User: The target is a LuxR family transcriptional regulator from Pseudonocardiaceae: MTATEHYTVVSLGALAAELLEQARTQHARRTARTVVSSTSMRATVIALAEGAQLAEHDAPAAATVHVLTGRVRLHTEDREWMLEGGELVQVPPQRHGLDALTDATVLLTVALR

The starting antibody Fv, with heavy (HC) and light (LC) chains each numbered sequentially: VH: QVQLQESGPGLVKPSETLSLTCTVSGFSDDNYVIHWVRQAPGKGLEWLGVIYNGGKTIYNTPFTSRLTISVDTSKNQFSLKLSSVTAADTAVYYCARLPPVKKSHWGQGTLVTVSS VL: EIVLTQSPDFQSVTPKEKVTITCRASQSVSSNLHWYQQKPDQSPKLLIKHASKLLSGIPSRFSGSGSGTDFTLTINSLEAEDAATYYCQQDKYKYTTFGQGTKLEIK

Computed backbone of the complex, before any changes:
């Protein structure tokens, strides 16, 4: 049995809006959906209602945060960034957190190898 | 070895613009996040605003119409301008590096007196 | 706007006693609450970040606890050099705020 690869087009704008609406009604005030999952990479759309945070956890080998809408604060032990829609930063390989300064949506892309 | 030092005139007349400089060293160019905080004599700490990498700012709500924070990265200098000052703006002004970073760093502060 | 209310505003304390200072936030700040010490004519000094994480070089008699809206700074076995004003600070949202301060004096 071989796994079937899917190379579908994802409308990031439409998905981000859907997830943000869901995030506003959830207790954690955040939701996510992985849109690319392979052995080499993962891409996840994350929606955060204002004031929501992503937990600081394991540093991936390499990752980027791309803000689709809104404003977020990305921080590590030594650095912090304020990012707005249309902006992208490479995440250092350190423990990090993400705070939504407004309702926000981001694309997190992680290199696995 | 982050170091911050405030400078500027100690006396400013009412209705004029208070202008201060914070000179920093020990930062990398891509990690400039500087807060401004003031403390009126005998009073508590009041946050004014912050400037992030790339020059984006957030100003505390009471100051949005009067406050400008800027950076000149070629000189490692941050500026604070507060327009239309009154006696209520008399305070020690600090520039600072605050959490979430591991260590906070504060300048020594500079007293600005608003008086005729 | 998040308001941080400290209690007490002022306390006269005896060396070697346990001192407790509280900070209450008007809405949840999770664990994004930090404690500073300020001595006369000095800049504030960060003691504790993220509610309970003691910074390097700060005496172990200082500790912090709490999350959400209610936070506590504790000084076990107060020393004379601890006479100072103490501030809490939150940075969960885009505007940071400080509490009004708690002044500790010896005696």
């Amino acid at each position: 049995m071989t796994a079937t690869e899917h190379y579908t087009v994802v409308s990031l704008g439409a998905l981000a809006a859907e997830l943000l609406e869901q995030a506003r009604t959830q207790h954690a005030r955040r939701t996510a959906r992985t849109v690319v999952s392979s052995t080499s990479m993962r891409a996840t759309v994350i929606a955060l209602a204002e004031g929501a945070q992503l937990a600081e956890h394991d540093a991936p080998a390499a990752a980027t945060v791309h803000v689709l809408t809104g404003r977020v604060r990305l921080h590590t032990e030594d650095r912090e960034w304020m990012l707005e829609g249309g902006e992208l930063v490479q995440v250092p390989p350190q423990r990090h957190g993400l705070d939504a300064l407004t309702d926000a949506t981001v694309l997190l892309t992680v290199a696995l190898r | 070895q982050v170091q911050l030092q405030e400078s500027g005139p100690g006396l400013v007349k009412p209705s004029e613009t208070l202008s201060l400089t914070c000179t920093v060293s020990g930062f990398s160019d891509d990690n400039y996040v500087i807060h401004w905080v003031r403390q009126a004599p005998g009073k508590g700490l009041e946050w004014l605003g912050v400037i992030y990498n790339g020059g984006k700012t957030i100003y505390n709500t009471p100051f949005t119409s009067r406050l400008t924070i800027s950076v000149d990265t070629s000189k490692n200098q941050f500026s604070l301008k507060l327009s239309s000052v009154t006696a209520a703006d008399t305070a020690v002004y600090y520039c600072a590096r605050l959490p979430p970073v591991k260590k906070s760093h504060w300048g020594q502060g500079t007293l600005v007196t608003v008086s005729s | 706007e998040i308001v941080l209310t400290q209690s007490p505003d002022f306390q006269s304390v005896t060396p070697k006693e346990k001192v407790t200072i509280t900070c209450r936030a008007s809405q949840s700040v999770s664990s994004n609450l930090h404690w500073y010490q300020q001595k006369p004519d000095q800049s504030p000094k960060l003691l504790i970040k993220h509610a309970s994480k003691l910074l390097s070089g700060i005496p172990s008699r200082f500790s912090g606890s709490g999350s959400g809206t209610d936070f506590t700074l504790t000084i076990n076995s107060l020393e004379a050099e601890d006479a100072a004003t103490y501030y809490c600070q939150q940075d969960k949202y885009k505007y940071t705020t400080f509490g009004q301060g708690t002044k500790l004096e010896i005696k």

All structures and binding outcomes here come from computation, not experiment.

What does HC lysine 56 to asparagine do?

Model: It comes out behind in the prediction. In CDR-H2, Lys56 lies against target Met82 and Glu84 and forms a salt bridge with Glu87. Asparagine keeps Met82 and hydrogen-bonds to Glu84 but loses the bridge, suggesting this acidic patch prefers a positive charge.

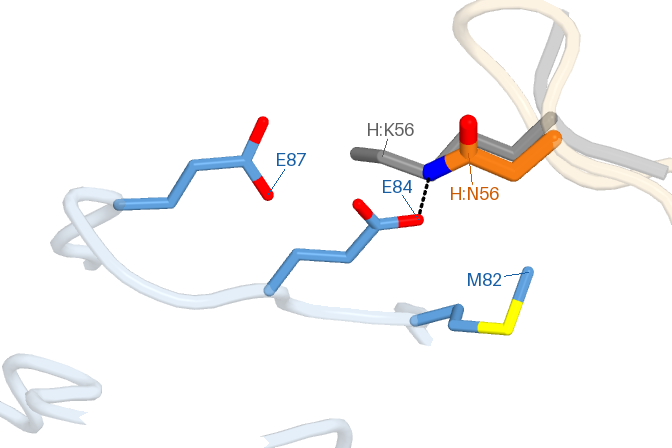
HC lysine 56 to asparagine, old side chain gray and new orange, with target Met82, Glu84 and Glu87 in blue. Dashes in these pictures mark polar contacts in a single prediction; the text counts only contacts that most of the models share.

User: What if that mutation joins HC valine 33 to isoleucine, isoleucine 58 to valine and valine 101 to glycine?

Model: This falls far behind, with no reliable pose predicted. HC Val33, Ile58 and Val101 originally touch target Glu80, Met82 and Arg79 respectively, so lost packing may compound the lost charge.

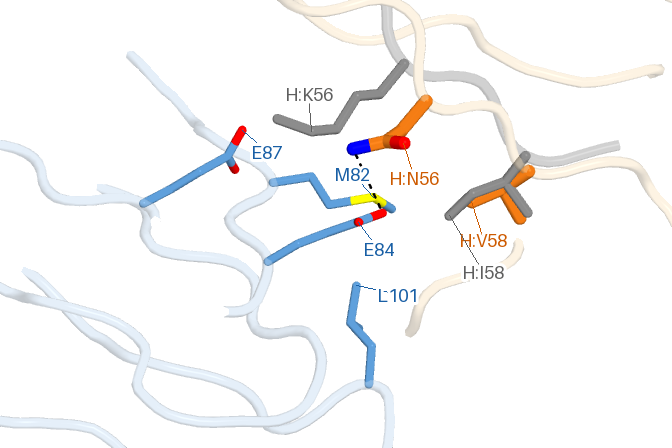
HC lysine 56 to asparagine and isoleucine 58 to valine, near target Met82, Glu84 and Glu87.

User: And HC arginine 97 to proline?

Model: The prediction comes out level, so the incumbent stays. In CDR-H3, Arg97 only grazes target Asp78, and proline makes no lasting contact. LC Lys49 and Lys53 pick up target Glu77, while HC Tyr52 leaves target Arg73.

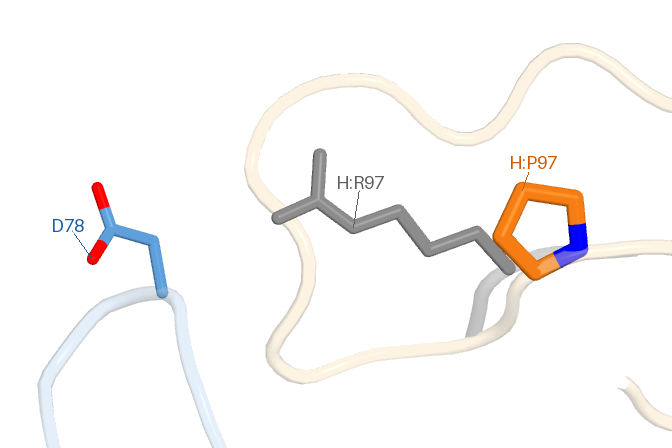
HC arginine 97 to proline, beside target Asp78.

User: How about HC lysine 56 to asparagine and valine 101 to glycine, with LC serine 52 to lysine and tyrosine 93 to phenylalanine?

Model: The prediction puts it far behind. Beforehand, LC Ser52 has no stable partner and LC Tyr93 rests on target Gly51. The new pose is too uncertain to read, though the recurring HC pair is a plausible cause.

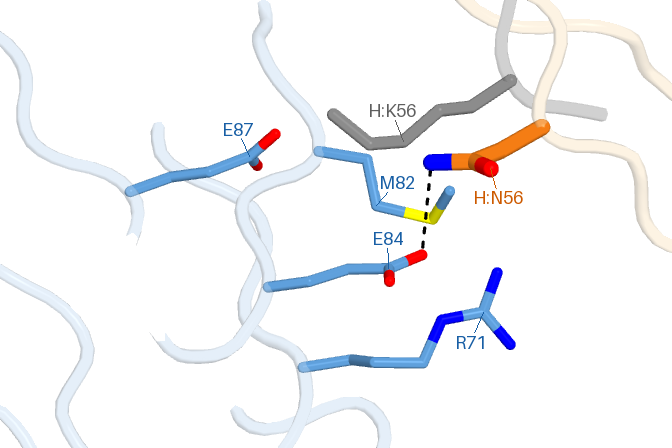
HC lysine 56 to asparagine, with target Arg71, Met82, Glu84 and Glu87.

User: What of HC isoleucine 58 to tyrosine and proline 100 to phenylalanine, plus LC asparagine 32 to tyrosine and lysine 92 to glutamine?

Model: This step comes out behind. Both LC positions give up hydrogen bonds to target Gln53, and HC position 100 trades target Glu80 for Arg73. New hydrogen bonds to target Glu84 and Arg73 apparently do not compensate.

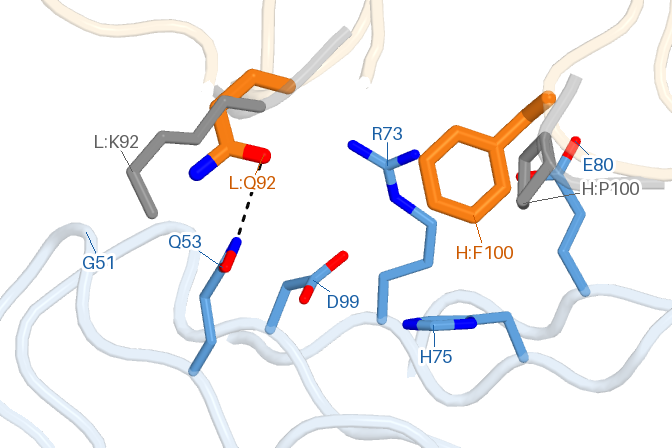
HC proline 100 to phenylalanine and LC lysine 92 to glutamine, near target Gln53, Arg73, His75 and Glu80.

User: Suppose HC lysine 56 to asparagine, valine 101 to glycine and lysine 102 to proline accompany LC lysine 94 to glutamate?

Model: They come out far behind, without a dependable modelled pose. HC Lys102 normally holds target Glu77 through a salt bridge and a backbone hydrogen bond. Proline has neither charge nor backbone NH, which may add to the other mutations' effects.

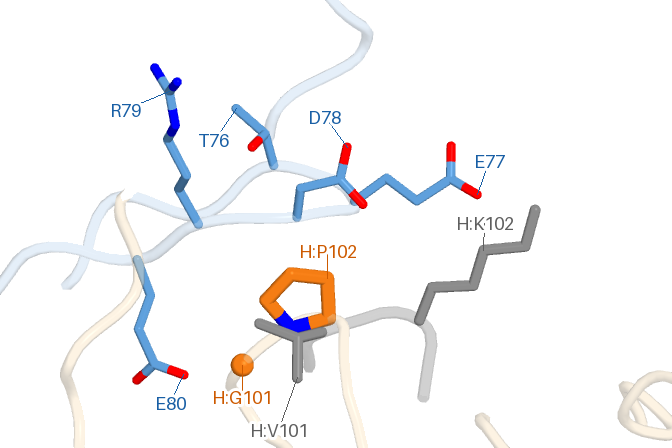
HC lysine 102 to proline and valine 101 to glycine, overlaid on the earlier pose beside target Thr76 through Glu80.

User: And HC tyrosine 52 to aspartate, valine 101 to proline and serine 104 to alanine, with LC lysine 94 to glutamate?

Model: That lands far behind in the prediction. HC Tyr52 spans target Arg73, Glu80, Trp81 and Met82, whereas aspartate merely brushes Met82. HC position 101 moves from target Arg79 to Glu80, and HC position 104 stays unengaged. LC Glu94 gains a salt bridge to target Arg71, seemingly outweighed by the HC changes.

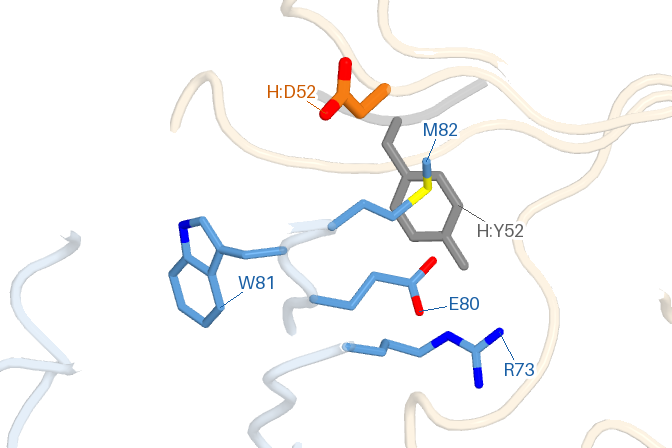
HC tyrosine 52 to aspartate, with target Arg73, Glu80, Trp81 and Met82.

User: What about HC threonine 57 to asparagine, isoleucine 58 to valine and valine 101 to leucine, with LC tyrosine 93 to glutamate?

Model: It comes out behind. HC Leu101 adds contact with target Asp78, but HC positions 57 and 58 withdraw from target Met82. LC Glu93 gives up target Gly51 and approaches Glu50, where like charges probably repel.

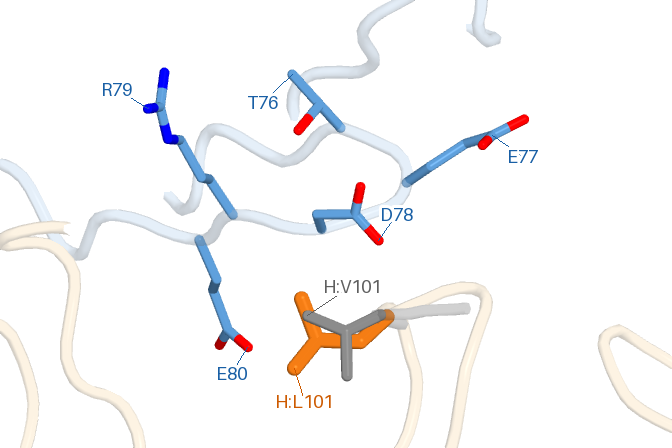
HC valine 101 to leucine, along target Thr76 through Glu80.

User: How does HC lysine 102 to histidine fare?

Model: About level, leaving the incumbent in place. Histidine loses the salt bridge to target Glu77 but retains the packing and backbone hydrogen bond, so the charge looks dispensable.

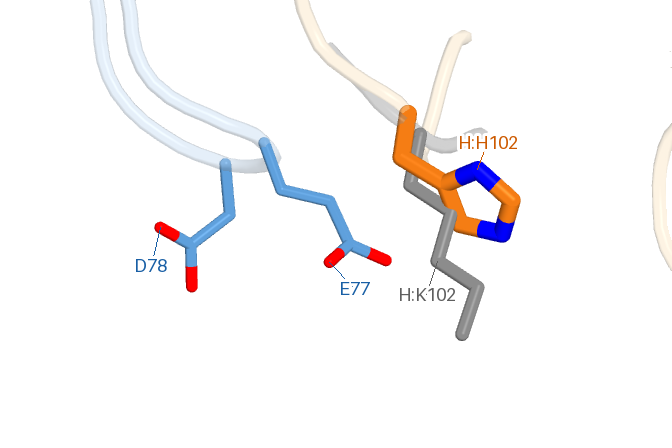
HC lysine 102 to histidine, beside target Glu77 and Asp78.

User: And LC lysine 94 to glutamate alone?

Model: It comes out ahead in the prediction and becomes the incumbent. This CDR-L3 lysine puts a positive charge beside target Arg71. Glutamate turns that likely repulsion into a salt bridge while still touching target Leu101. Elsewhere, HC Lys56 gains a bridge to target Glu84.

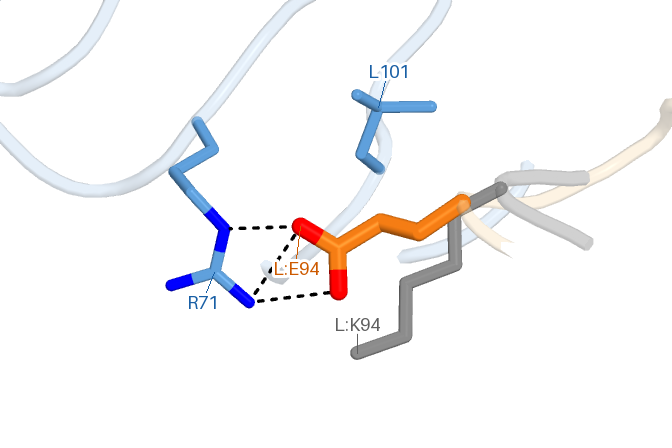
LC lysine 94 to glutamate, with target Arg71 and Leu101.

User: What follows from HC valine 33 to leucine?

Model: The design drops behind. Either CDR-H1 side chain sits against target Glu80, but the larger leucine may nudge its neighbours: HC Lys56 and Lys102 lose bridges to target Glu84 and Glu77, and HC Tyr52 leaves target Trp81.

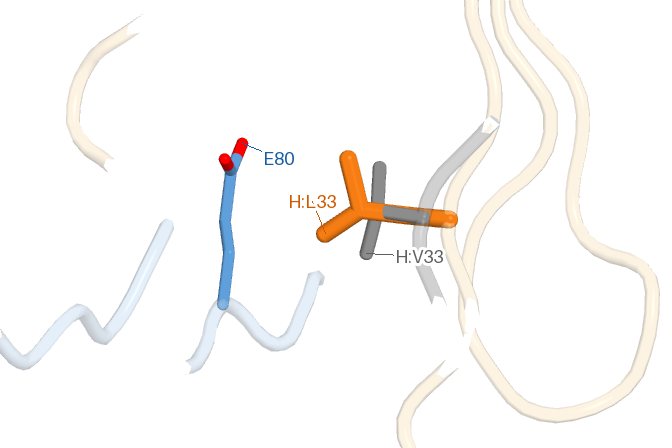
HC valine 33 to leucine, beside target Glu80.

User: And that mutation with HC asparagine 31 to glycine and tyrosine 52 to aspartate, plus LC aspartate 91 to asparagine?

Model: The prediction puts this ahead, and all four carry forward. HC Gly31 loses packing against target Arg79, but it and HC Tyr32 bond backbone to backbone with target Glu80. HC Asp52 keeps only target Met82, which HC Leu33 now reaches too. LC Asn91 preserves the bond to target Arg73. Perhaps removing the tyrosine makes room for leucine, though no single mutation can take the credit.

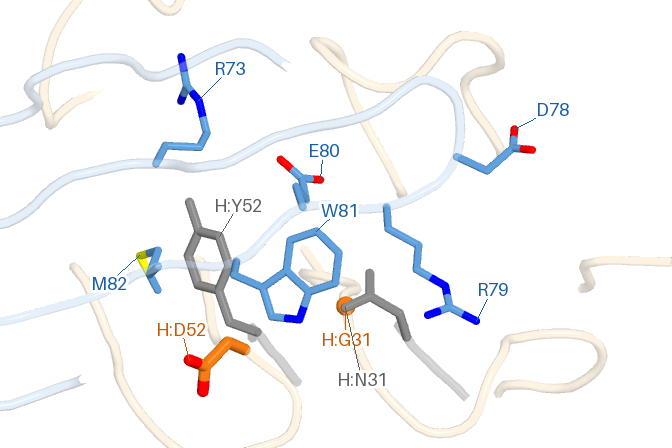
HC asparagine 31 to glycine and tyrosine 52 to aspartate, near target Arg73 and Asp78 through Met82.

User: What about HC aspartate 30 to tyrosine and leucine 33 to tyrosine, with LC asparagine 91 to glutamate and tyrosine 93 to histidine?

Model: This comes out far behind, in a different modelled pose. HC position 30 swaps its bridge with target Arg79 for contact with Glu77, and HC position 33 leaves target Glu80 and Met82 for Arg79. Both LC positions disengage. The added rings may not fit the earlier arrangement.

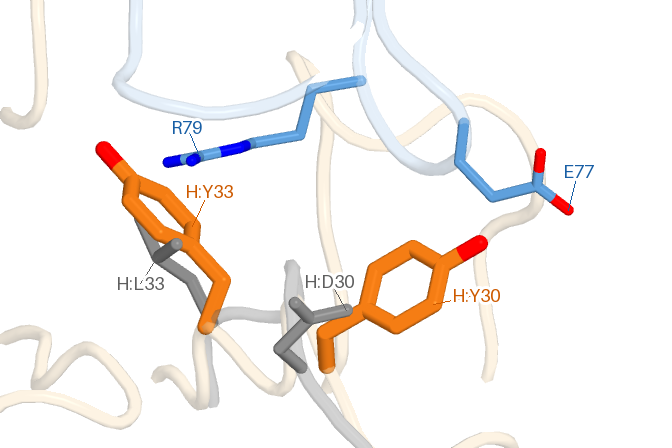
HC aspartate 30 to tyrosine and leucine 33 to tyrosine near target Glu77 and Arg79, with the old binder overlaid on the new pose.

User: And HC aspartate 52 to leucine, with LC asparagine 91 to glutamine, lysine 92 to histidine and glutamate 94 to glutamine?

Model: That falls far behind the incumbent. HC Leu52 and LC Gln91 keep their partners, but LC His92 loses the hydrogen bond to target Gly51, and neutral LC Gln94 loses the bridge to target Arg71. Both losses plausibly contribute.

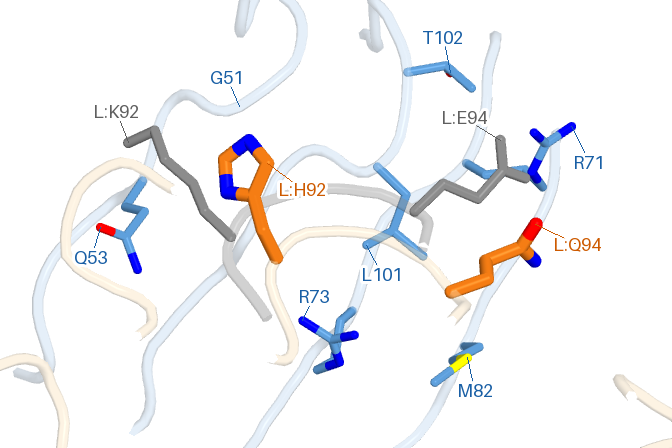
LC lysine 92 to histidine and glutamate 94 to glutamine, near target Gly51, Arg71, Arg73 and Leu101.

User: How about HC glycine 31 to arginine and tyrosine 32 to glutamate, plus LC serine 30 to arginine and tyrosine 93 to leucine?

Model: It comes out behind in the prediction. The pose shifts, both HC positions lose their backbone bonds to target Glu80, and LC Leu93 leaves target Glu50 and Gly51. HC Arg31 bridges to target Glu87 and LC Arg30 bonds to target Gln53, apparently without making up the difference.

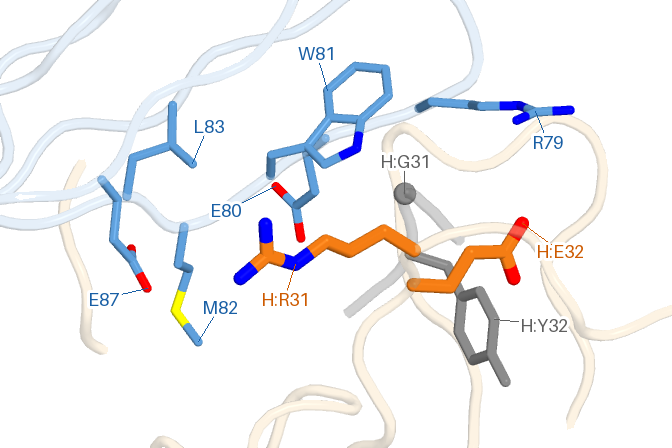
HC glycine 31 to arginine and tyrosine 32 to glutamate, with target Glu80, Trp81 and Glu87.

User: What of HC aspartate 29 to leucine, glycine 54 to leucine and valine 101 to isoleucine, with LC threonine 96 to tyrosine?

Model: This step comes out ahead and becomes the incumbent. LC Tyr96 hydrogen-bonds to target Arg73, where the shorter threonine has no lasting contact. HC Ile101 keeps valine's packing along target Asp78 through Glu80, HC Leu54 skims target Glu87, and HC Leu29 stays unengaged. The new bond may help, but its effect is not isolated.

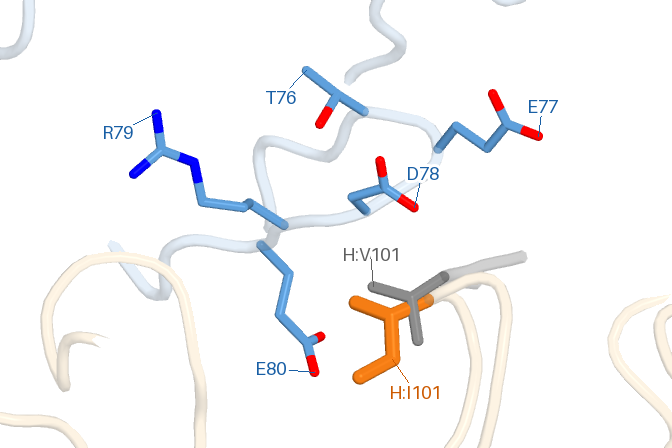
HC valine 101 to isoleucine, along target Thr76 through Glu80.

User: And HC glycine 31 to asparagine and isoleucine 101 to glycine, with LC tyrosine 93 to phenylalanine and glutamate 94 to lysine?

Model: The prediction places it behind. HC Asn31 retains the backbone bond to target Glu80, but HC Gly101 sheds its packing, LC Phe93 loses target Glu50, and LC Lys94 forfeits the bridge to target Arg71. Lost packing and reversed charge probably both matter.

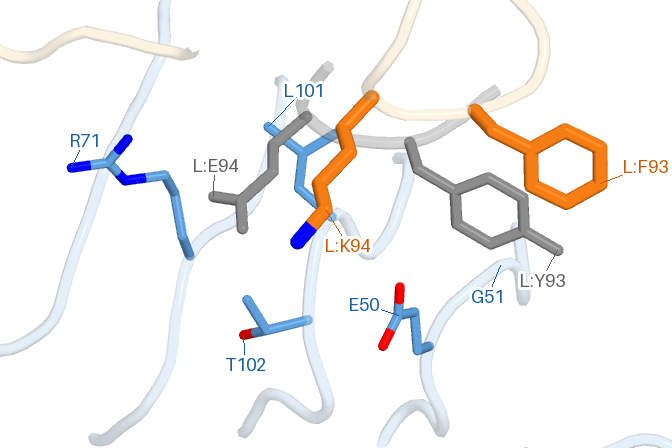
LC tyrosine 93 to phenylalanine and glutamate 94 to lysine, near target Glu50, Gly51, Arg71 and Leu101.

User: Which design is best overall?

Model: The incumbent, far ahead of the start in the prediction and with a confidently modelled interface. It carries HC Leu29, Gly31, Leu33, Asp52, Leu54 and Ile101, and LC Asn91, Glu94 and Tyr96: VH: QVQLQESGPGLVKPSETLSLTCTVSGFSLDGYLIHWVRQAPGKGLEWLGVIDNLGKTIYNTPFTSRLTISVDTSKNQFSLKLSSVTAADTAVYYCARLPPIKKSHWGQGTLVTVSS VL: EIVLTQSPDFQSVTPKEKVTITCRASQSVSSNLHWYQQKPDQSPKLLIKHASKLLSGIPSRFSGSGSGTDFTLTINSLEAEDAATYYCQQNKYEYYTFGQGTKLEIK

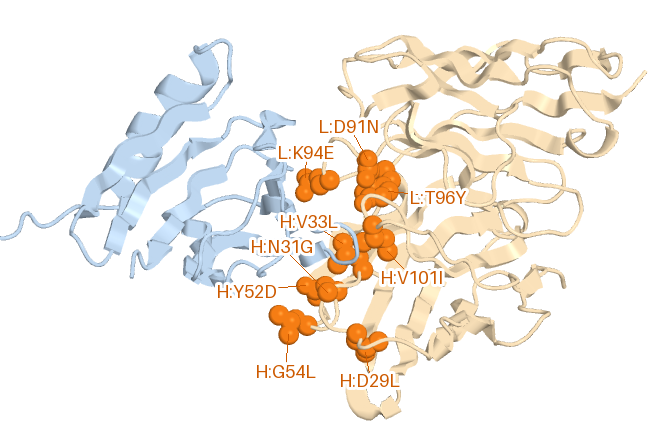
The whole complex, target pale blue and binder pale orange, with side chains changed from the start as orange spheres.

User: What does this target want from a binder?

Model: The predictions most clearly favor complementary charges: an acid at LC 94 facing target Arg71, and lysine at HC 56 facing target Glu87. They also favor backbone hydrogen bonds from HC 31 to target Glu80 and from HC 102 to target Glu77, where lysine and histidine serve similarly.

Combined mutations suggest branched hydrophobic side chains at HC 101, along target Asp78 through Glu80, and at HC 58, against target Met82. They also suggest hydrogen bonds from LC Asn32, Lys92 and Tyr96 to target Gln53, Gly51 and Arg73 respectively, with LC Tyr93 covering target Glu50 and Gly51.

HC Leu33 and Asp52 come out ahead only in a step that includes both. The predictions disfavor asparagine at HC 56, lysine at LC 94, and combinations placing glycine at HC 101 or an acid beside target Glu50.